Researcher: The target is the ribonuclease P protein component from Candidatus Woesebacteria, possibly just one domain of it.

Target sequence: MYQKKLFGASVLKRGDEKPTRFAFVISKKVNKNASQRNRIKRAMRESVRQSLTHTVKGYDLVFLAKKNIIKKLTEEIMRELNTFLREIKIVK

Starting nanobody: QVQLVETGGGLVQAGGSLRLSCAASGNIDDIIEMGWFRQAPGKQRELVAAIYILGAIKYADSVKGRFTISRDNTKGSVYLQMNSLKPEDTAVYYCAAKTVDNFSDEFDYWGRGTQVTVSS

Folding the sequences together gives this model.
């Protein structure tokens, strides 16, 4: 389990050659407003979508949003997530 | 908070089968992994099988090929099909869930357990 400023991340190596899969979990404890939770999910999904062609295969990644993510702009969320994916070498 | 309730335990003869069920309630959208652990008297609790939010499955070596973990399409229920049971499978079986509440490798919530007894 990785601990980052805006999220926690669970990384699992499946051991196959199928595409890496992503889940983005934003608890109601982080924000009760569904529109805000959906905004954060969309930002995280978009960051991954932009990187899909550069993604190593065979992993499952689960991102768990932390409370401080709610005050961040979409651009900042995407930057932090993309930096993380490169750091752990899931994105080349 | 998450609550977990196990059902389906009991007494069975060696070679037999049992199916355990675990119902989750409460903040079930916070669950990222569910699994079954077991503890025999005088032994440490051990992982039997787990299923990840994205569908990846883990088994203890001692149960591979005999036990199958599954999850229904509605969130909050997991099952353990136990076939070809042996006396050494005798234990209390616990349902467990890992949630967003702790960013650790430990399961956060546990059921009360259900006894499985396999006779010779």
């Amino acid at each position: 389990m990785y601990q980052k400023k805006l999220f926690g991340a669970s990384v699992l190596k499946r051991g196959d050659e199928k595409p890496t899969r992503f889940a983005f979990v934003i608890s109601k404890k982080v924000n009760k407003n569904a529109s805000q939770r959906n905004r954060i999910k969309r930002a995280m999904r978009e960051s991954v979508r932009q990187s899909l062609t550069h993604t190593v295969k065979g992993y499952d990644l689960v991102f768990l949003a932390k409370k401080n993510i709610i005050k961040k702009l979409t651009e900042e969320i995407m930057r932090e997530l993309n930096t993380f994916l490169r750091e752990i070498k899931i994105v080349k | 908070q998450v609550q977990l309730v196990e059902t389906g335990g009991g007494l069975v003869q060696a070679g037999g089968s049992l199916r355990l069920s675990c119902a989750a309630s409460g903040n079930i959208d916070d669950i990222i992994e569910m699994g079954w652990f077991r503890q025999a008297p005088g032994k440490q609790r051990e992982l039997v099988a787990a299923i990840y939010i994205l569908g990846a499955i883990k088994y203890a070596d001692s149960v591979k090929g005999r036990f199958t973990i599954s999850r229904d399409n509605t969130k909050g229920s997991v099952y353990l099909q136990m076939n070809s049971l042996k006396p050494e499978d005798t234990a209390v079986y616990y349902c467990a869930a890992k949630t967003v509440d702790n960013f650790s490798d430990e399961f956060d919530y546990w059921g009360r357990g259900t006894q499985v007894t396999v006779s010779s």

Modeller: All structures and binding effects here are predicted by computation, and none is measured in a laboratory.

Researcher: Numbering sequentially along the nanobody, the first variant is L54F, in CDR2. The leucine packs against the target's R21, F22, A23 and D60, with a backbone hydrogen bond to R21. What does phenylalanine do there?

Modeller: It is predicted to impair binding severely, and the variant has no reliable docked structure. Both side chains are hydrophobic, so that property alone seems insufficient. The site may need leucine's particular size and branched shape.

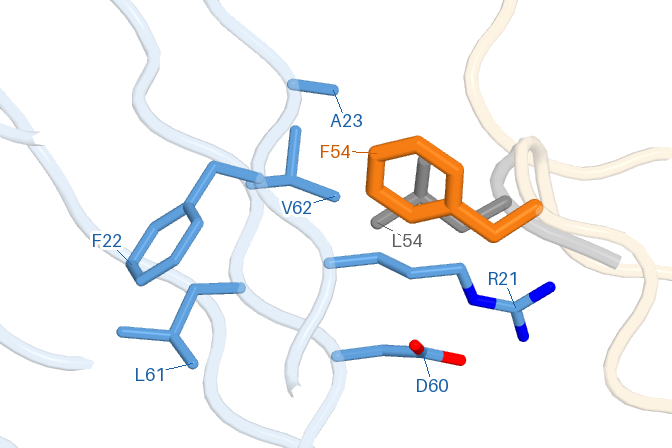
L54F beside target residues R21, F22, A23 and D60, with the old side chain gray, the new one orange and the target's residues blue. The close-ups each come from a single predicted structure, whose polar contacts are dashed; a bond that most other predictions lack is treated as absent in the text.

Researcher: What about I32A, in CDR1? That isoleucine rests against the target's L64.

Modeller: This is expected to hurt badly, and where the nanobody would sit becomes uncertain. Alanine keeps only a methyl group, which probably falls short of L64 and leaves a hydrophobic patch uncovered.

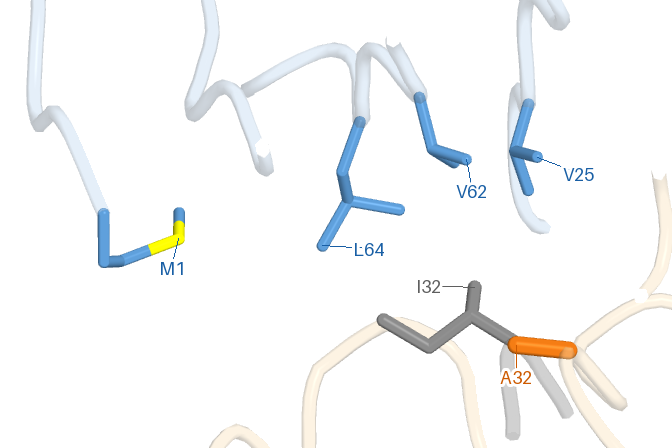
I32A with target residues M1, V25, V62 and L64.

Researcher: In CDR2, the nanobody's Y52 lies against L12 of the target. How does Y52N fare?

Modeller: The replacement is predicted to impair binding, though less drastically than the previous two. There is no trustworthy arrangement to inspect, but a small polar amide is presumably a poorer partner for leucine than a broad aromatic ring.

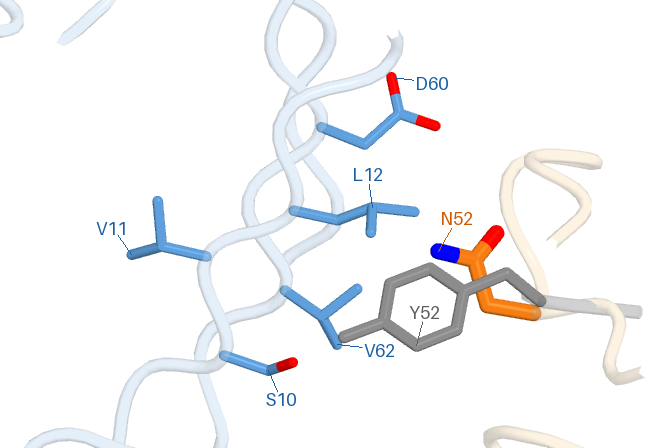
Y52N with target residues S10, L12, D60 and V62.

Researcher: Take I32L/L54H together. The isoleucine contacts the target's L64, and the leucine covers its R21 to A23 stretch and D60.

Modeller: The pair is expected to hurt a great deal, leaving the binding geometry unresolved. Histidine puts a flat, polar ring where leucine fits, while moving the branch point at position 32 could disturb the packing there. I can't divide the blame between them.

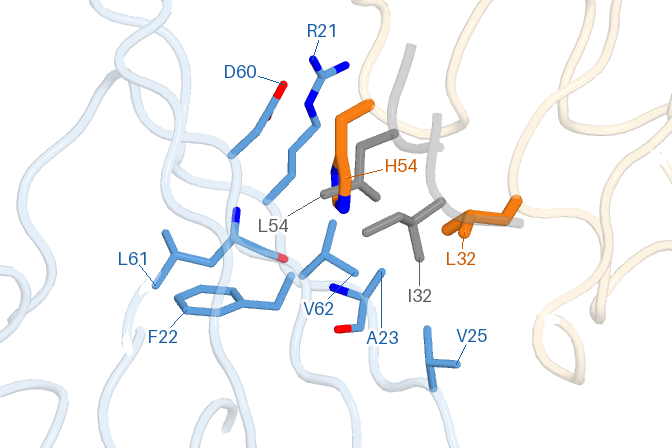
I32L/L54H with target residues R21, F22, A23, V25, D60 and V62.

Researcher: And L54N alone, replacing the leucine that holds the target's R21 through its backbone and nestles by F22, A23 and D60?

Modeller: That is predicted to impair binding sharply, with no dependable placement on the target. Asparagine has roughly leucine's outline but a polar tip. Together with the phenylalanine result, this suggests that the site needs both shape and nonpolar character.

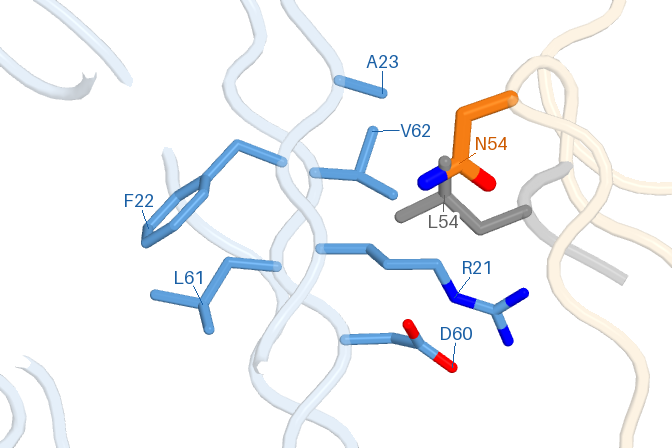
L54N with target residues R21, F22, A23 and D60.

Researcher: In CDR3, V100 touches the target's V25 and L64. What happens with V100A?

Modeller: It is expected to help, and this variant becomes the working design. The alanine keeps V25 and lets go of L64. Elsewhere, the nanobody's D30, I32 and F103 gain packing against the target's S27, V25 and A65, respectively. In exchange, D30 loses its salt bridge to target K29, and F103 no longer packs against target Q3. My inference is that a smaller side chain lets the neighboring loops settle into a better overall fit.

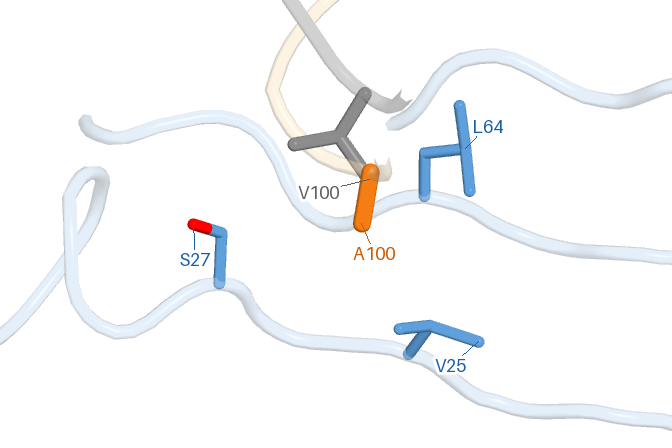
V100A with target residues V25, S27 and L64.

Researcher: On that background comes L54Y/D105E. The leucine now reaches the target's V62 as well as its earlier partners, and D105 in CDR3 hydrogen bonds to the backbone of target M1.

Modeller: A large setback: the combination is predicted to impair binding and yields no convincing complex. Tyrosine resembles the poorly tolerated phenylalanine, so it is a reasonable suspect. Glutamate's extra carbon could also misplace the hydrogen bond to M1, and this variant doesn't separate the two effects.

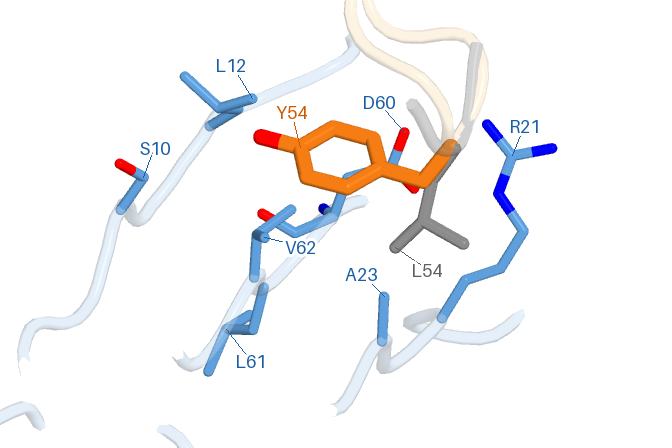
L54Y, with the variant laid onto the earlier design's pose, beside target residues R21, A23, D60 and V62.

Researcher: What of G55L/F103W? G55 in CDR2 only grazes the target's R21 and D60. F103 in CDR3 packs against its L64, A65 and K66, and makes a backbone hydrogen bond to Q3.

Modeller: Together they are expected to hurt considerably, and the docking becomes unreliable. Glycine allows backbone angles that leucine disfavors, so CDR2 might change shape. Tryptophan might also be too large for the space around the phenylalanine. Either or both could be responsible.

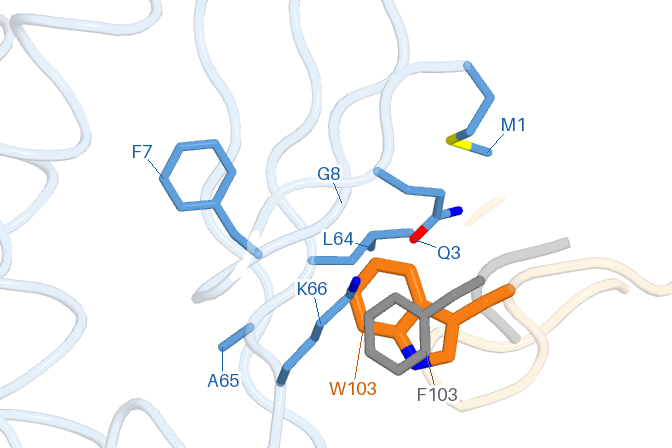
F103W with target residues Q3, L64, A65 and K66.

Researcher: I53 in CDR2 leans on the target's V62. Does I53L matter?

Modeller: Predicted binding is essentially unchanged, so the working design keeps isoleucine. Leucine maintains the V62 contact, and the nanobody's D105 picks up packing against target M1. This spot appears to accept either branching pattern in a hydrophobic side chain of that size.

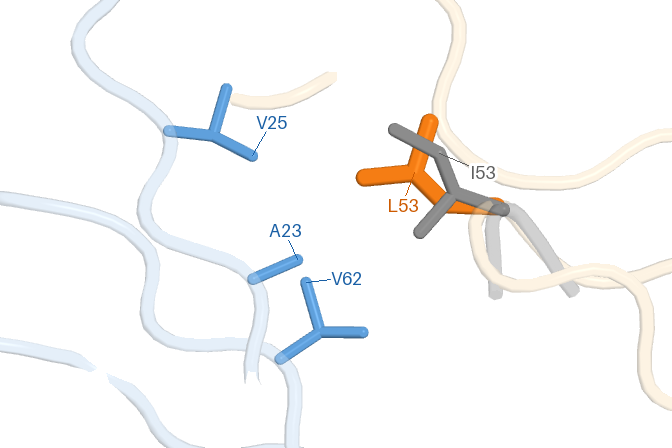
I53L with target residues A23, V25 and V62.

Researcher: Then D105M, at the aspartate that hydrogen bonds to the target's M1 backbone?

Modeller: Methionine is predicted to impair binding heavily, and no clear binding mode emerges. It can't reproduce the hydrogen bonding of a carboxylate, which may help secure CDR3 at the start of the target chain.

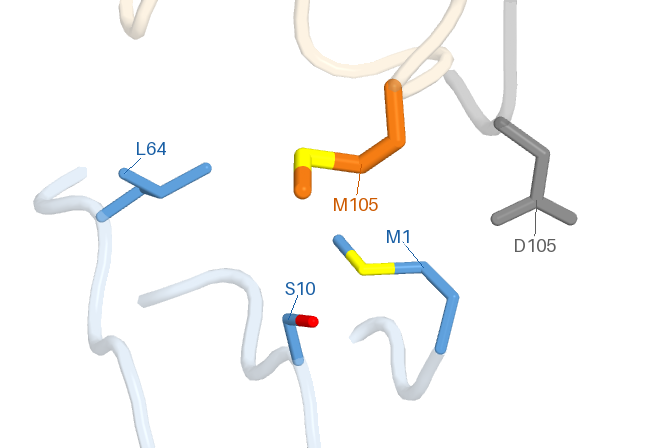
D105M with target residues M1, S10 and L64.

Researcher: How about L54D? The leucine's partners on the target are R21, F22, A23, D60 and V62, including that backbone hydrogen bond to R21.

Modeller: Aspartate is expected to hurt severely, and its position at the interface can't be established. The nearby arginine might look like a salt bridge partner, but the target's D60 is close too, and burying a charge is costly. As with asparagine, the loss of leucine's nonpolar packing is a likely cause.

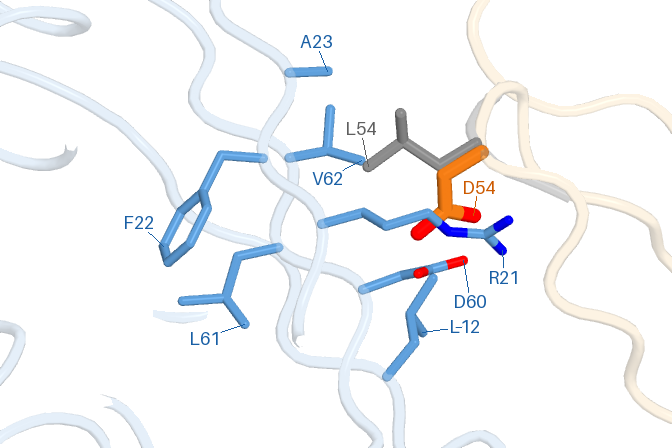
L54D, with the variant laid onto the earlier design's pose, beside target residues R21, F22, A23, D60 and V62.

Researcher: Further along CDR2, A56 touches the target's L12 and D60 and has a backbone hydrogen bond to D60. What does A56L bring?

Modeller: This one is predicted to improve binding, and it joins V100A in the working design. The leucine packs against target L12 and reaches R14. The contacts between position 56 and D60 disappear, as does the one between the nanobody's L54 and target V62. Covering L12 and the hydrocarbon stem of R14 with a larger nonpolar side chain plausibly outweighs those losses.

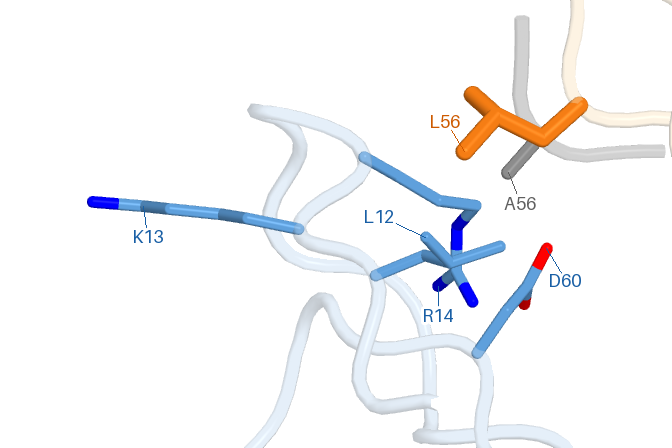
A56L with target residues L12, K13, R14 and D60.

Researcher: Consider E33R/F103Y. E33 in CDR1 has no consistent contact with the target. F103 still sits against the target's L64, A65 and K66, with its backbone hydrogen bond to Q3.

Modeller: The pair is expected to help, and both replacements are carried forward. Tyrosine preserves the phenylalanine's contacts and adds a hydrogen bond to the backbone of target A65, while the arginine just brushes target S10. The new bond is an appealing explanation, since a hydroxyl adds polarity without changing the ring. But reversing the charge at position 33 could matter too, and neither replacement appears alone.

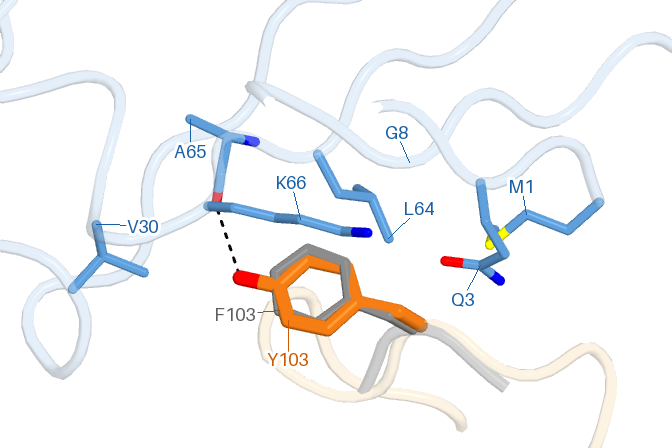
F103Y with target residues Q3, L64, A65 and K66.

Researcher: D101 in CDR3 packs against the target's K29 and forms a salt bridge with it. What follows from D101S?

Modeller: It is expected to make little difference, and the working design retains aspartate. Serine still touches K29, but the salt bridge is gone. That bridge apparently contributes little, perhaps because water competes for the charges on a flexible loop lysine.

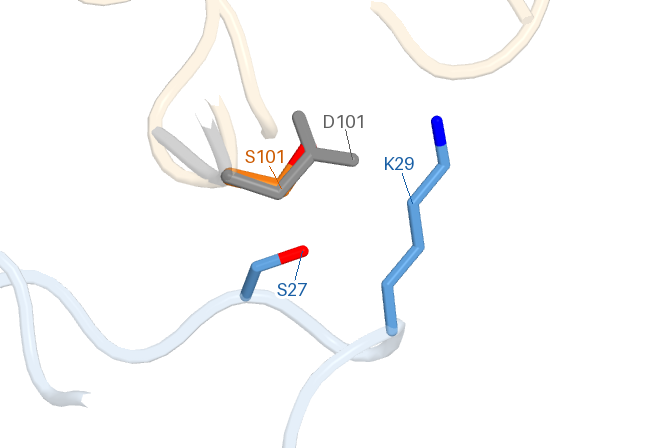
D101S with target residues S27 and K29.

Researcher: And A100W, where the nanobody's alanine currently touches the target's V25?

Modeller: Tryptophan is predicted to impair binding greatly, with no credible docked arrangement. Alanine does better than valine here and far better than tryptophan, which suggests there is little room between CDR3 and the target.

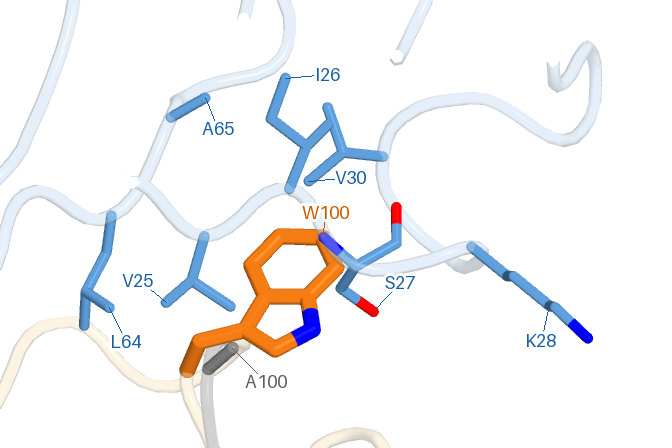
A100W, with the variant laid onto the earlier design's pose, beside target residues V25, S27, L64 and A65.

Researcher: What does L54P do? The leucine is packed against the target's R21, F22, A23 and D60, and its backbone is hydrogen bonded to R21.

Modeller: It is expected to hurt badly, again leaving the complex ill defined. Proline gives up leucine's reach, as well as restricting the backbone and removing its NH group. Since aromatic and polar replacements also fare poorly, the simplest shared explanation is that none reproduces leucine's fit.

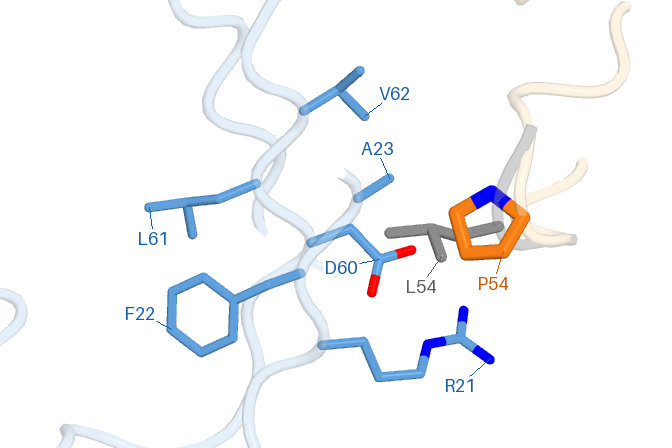
L54P, with the variant laid onto the earlier design's pose, beside target residues R21, F22, A23 and D60.

Researcher: Which design comes out best overall?

Modeller: The one carrying E33R/A56L/V100A/F103Y. It is predicted to improve binding greatly over the starting nanobody, although confidence in its modelled interface is only moderate.

Its sequence is: QVQLVETGGGLVQAGGSLRLSCAASGNIDDIIRMGWFRQAPGKQRELVAAIYILGLIKYADSVKGRFTISRDNTKGSVYLQMNSLKPEDTAVYYCAAKTADNYSDEFDYWGRGTQVTVSS

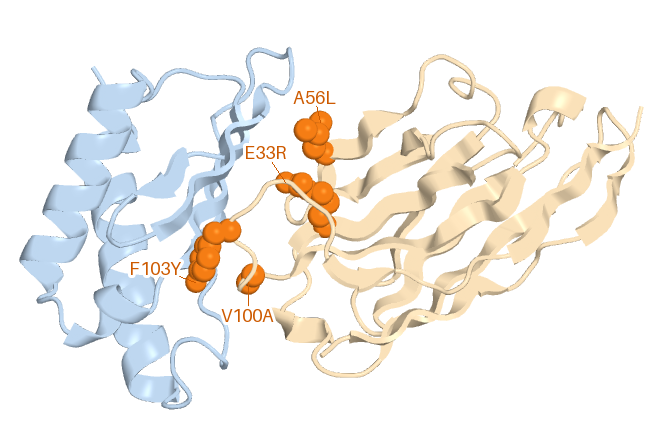
The whole final complex, with the target pale blue, the nanobody pale orange and the side chains that differ from the start as orange spheres.

Researcher: So what does this target want from a binder?

Modeller: The predictions favor closely fitted hydrophobic side chains across the target's strands. In CDR2, that means leucine at 54 against target R21, F22, A23 and D60, tyrosine at 52 over L12, isoleucine or leucine at 53 on V62, and leucine at 56 reaching L12 and R14. In CDR1, they favor isoleucine at 32 against the target's V25 and L64.

In CDR3, they favor a small alanine at 100 beside target V25, and aspartate at 105 bonding to the M1 backbone. The ring at 103 lies against the target's L64, A65 and K66, with tyrosine favored in combination with the nanobody's R33. Salt bridges to target K29 look dispensable.

They argue against aromatic, polar or proline replacements at nanobody position 54, trimming 32 to alanine or 52 to asparagine, adding bulk at 100, and putting methionine at 105. G55L/F103W is also one to avoid, though the evidence applies only to the pair.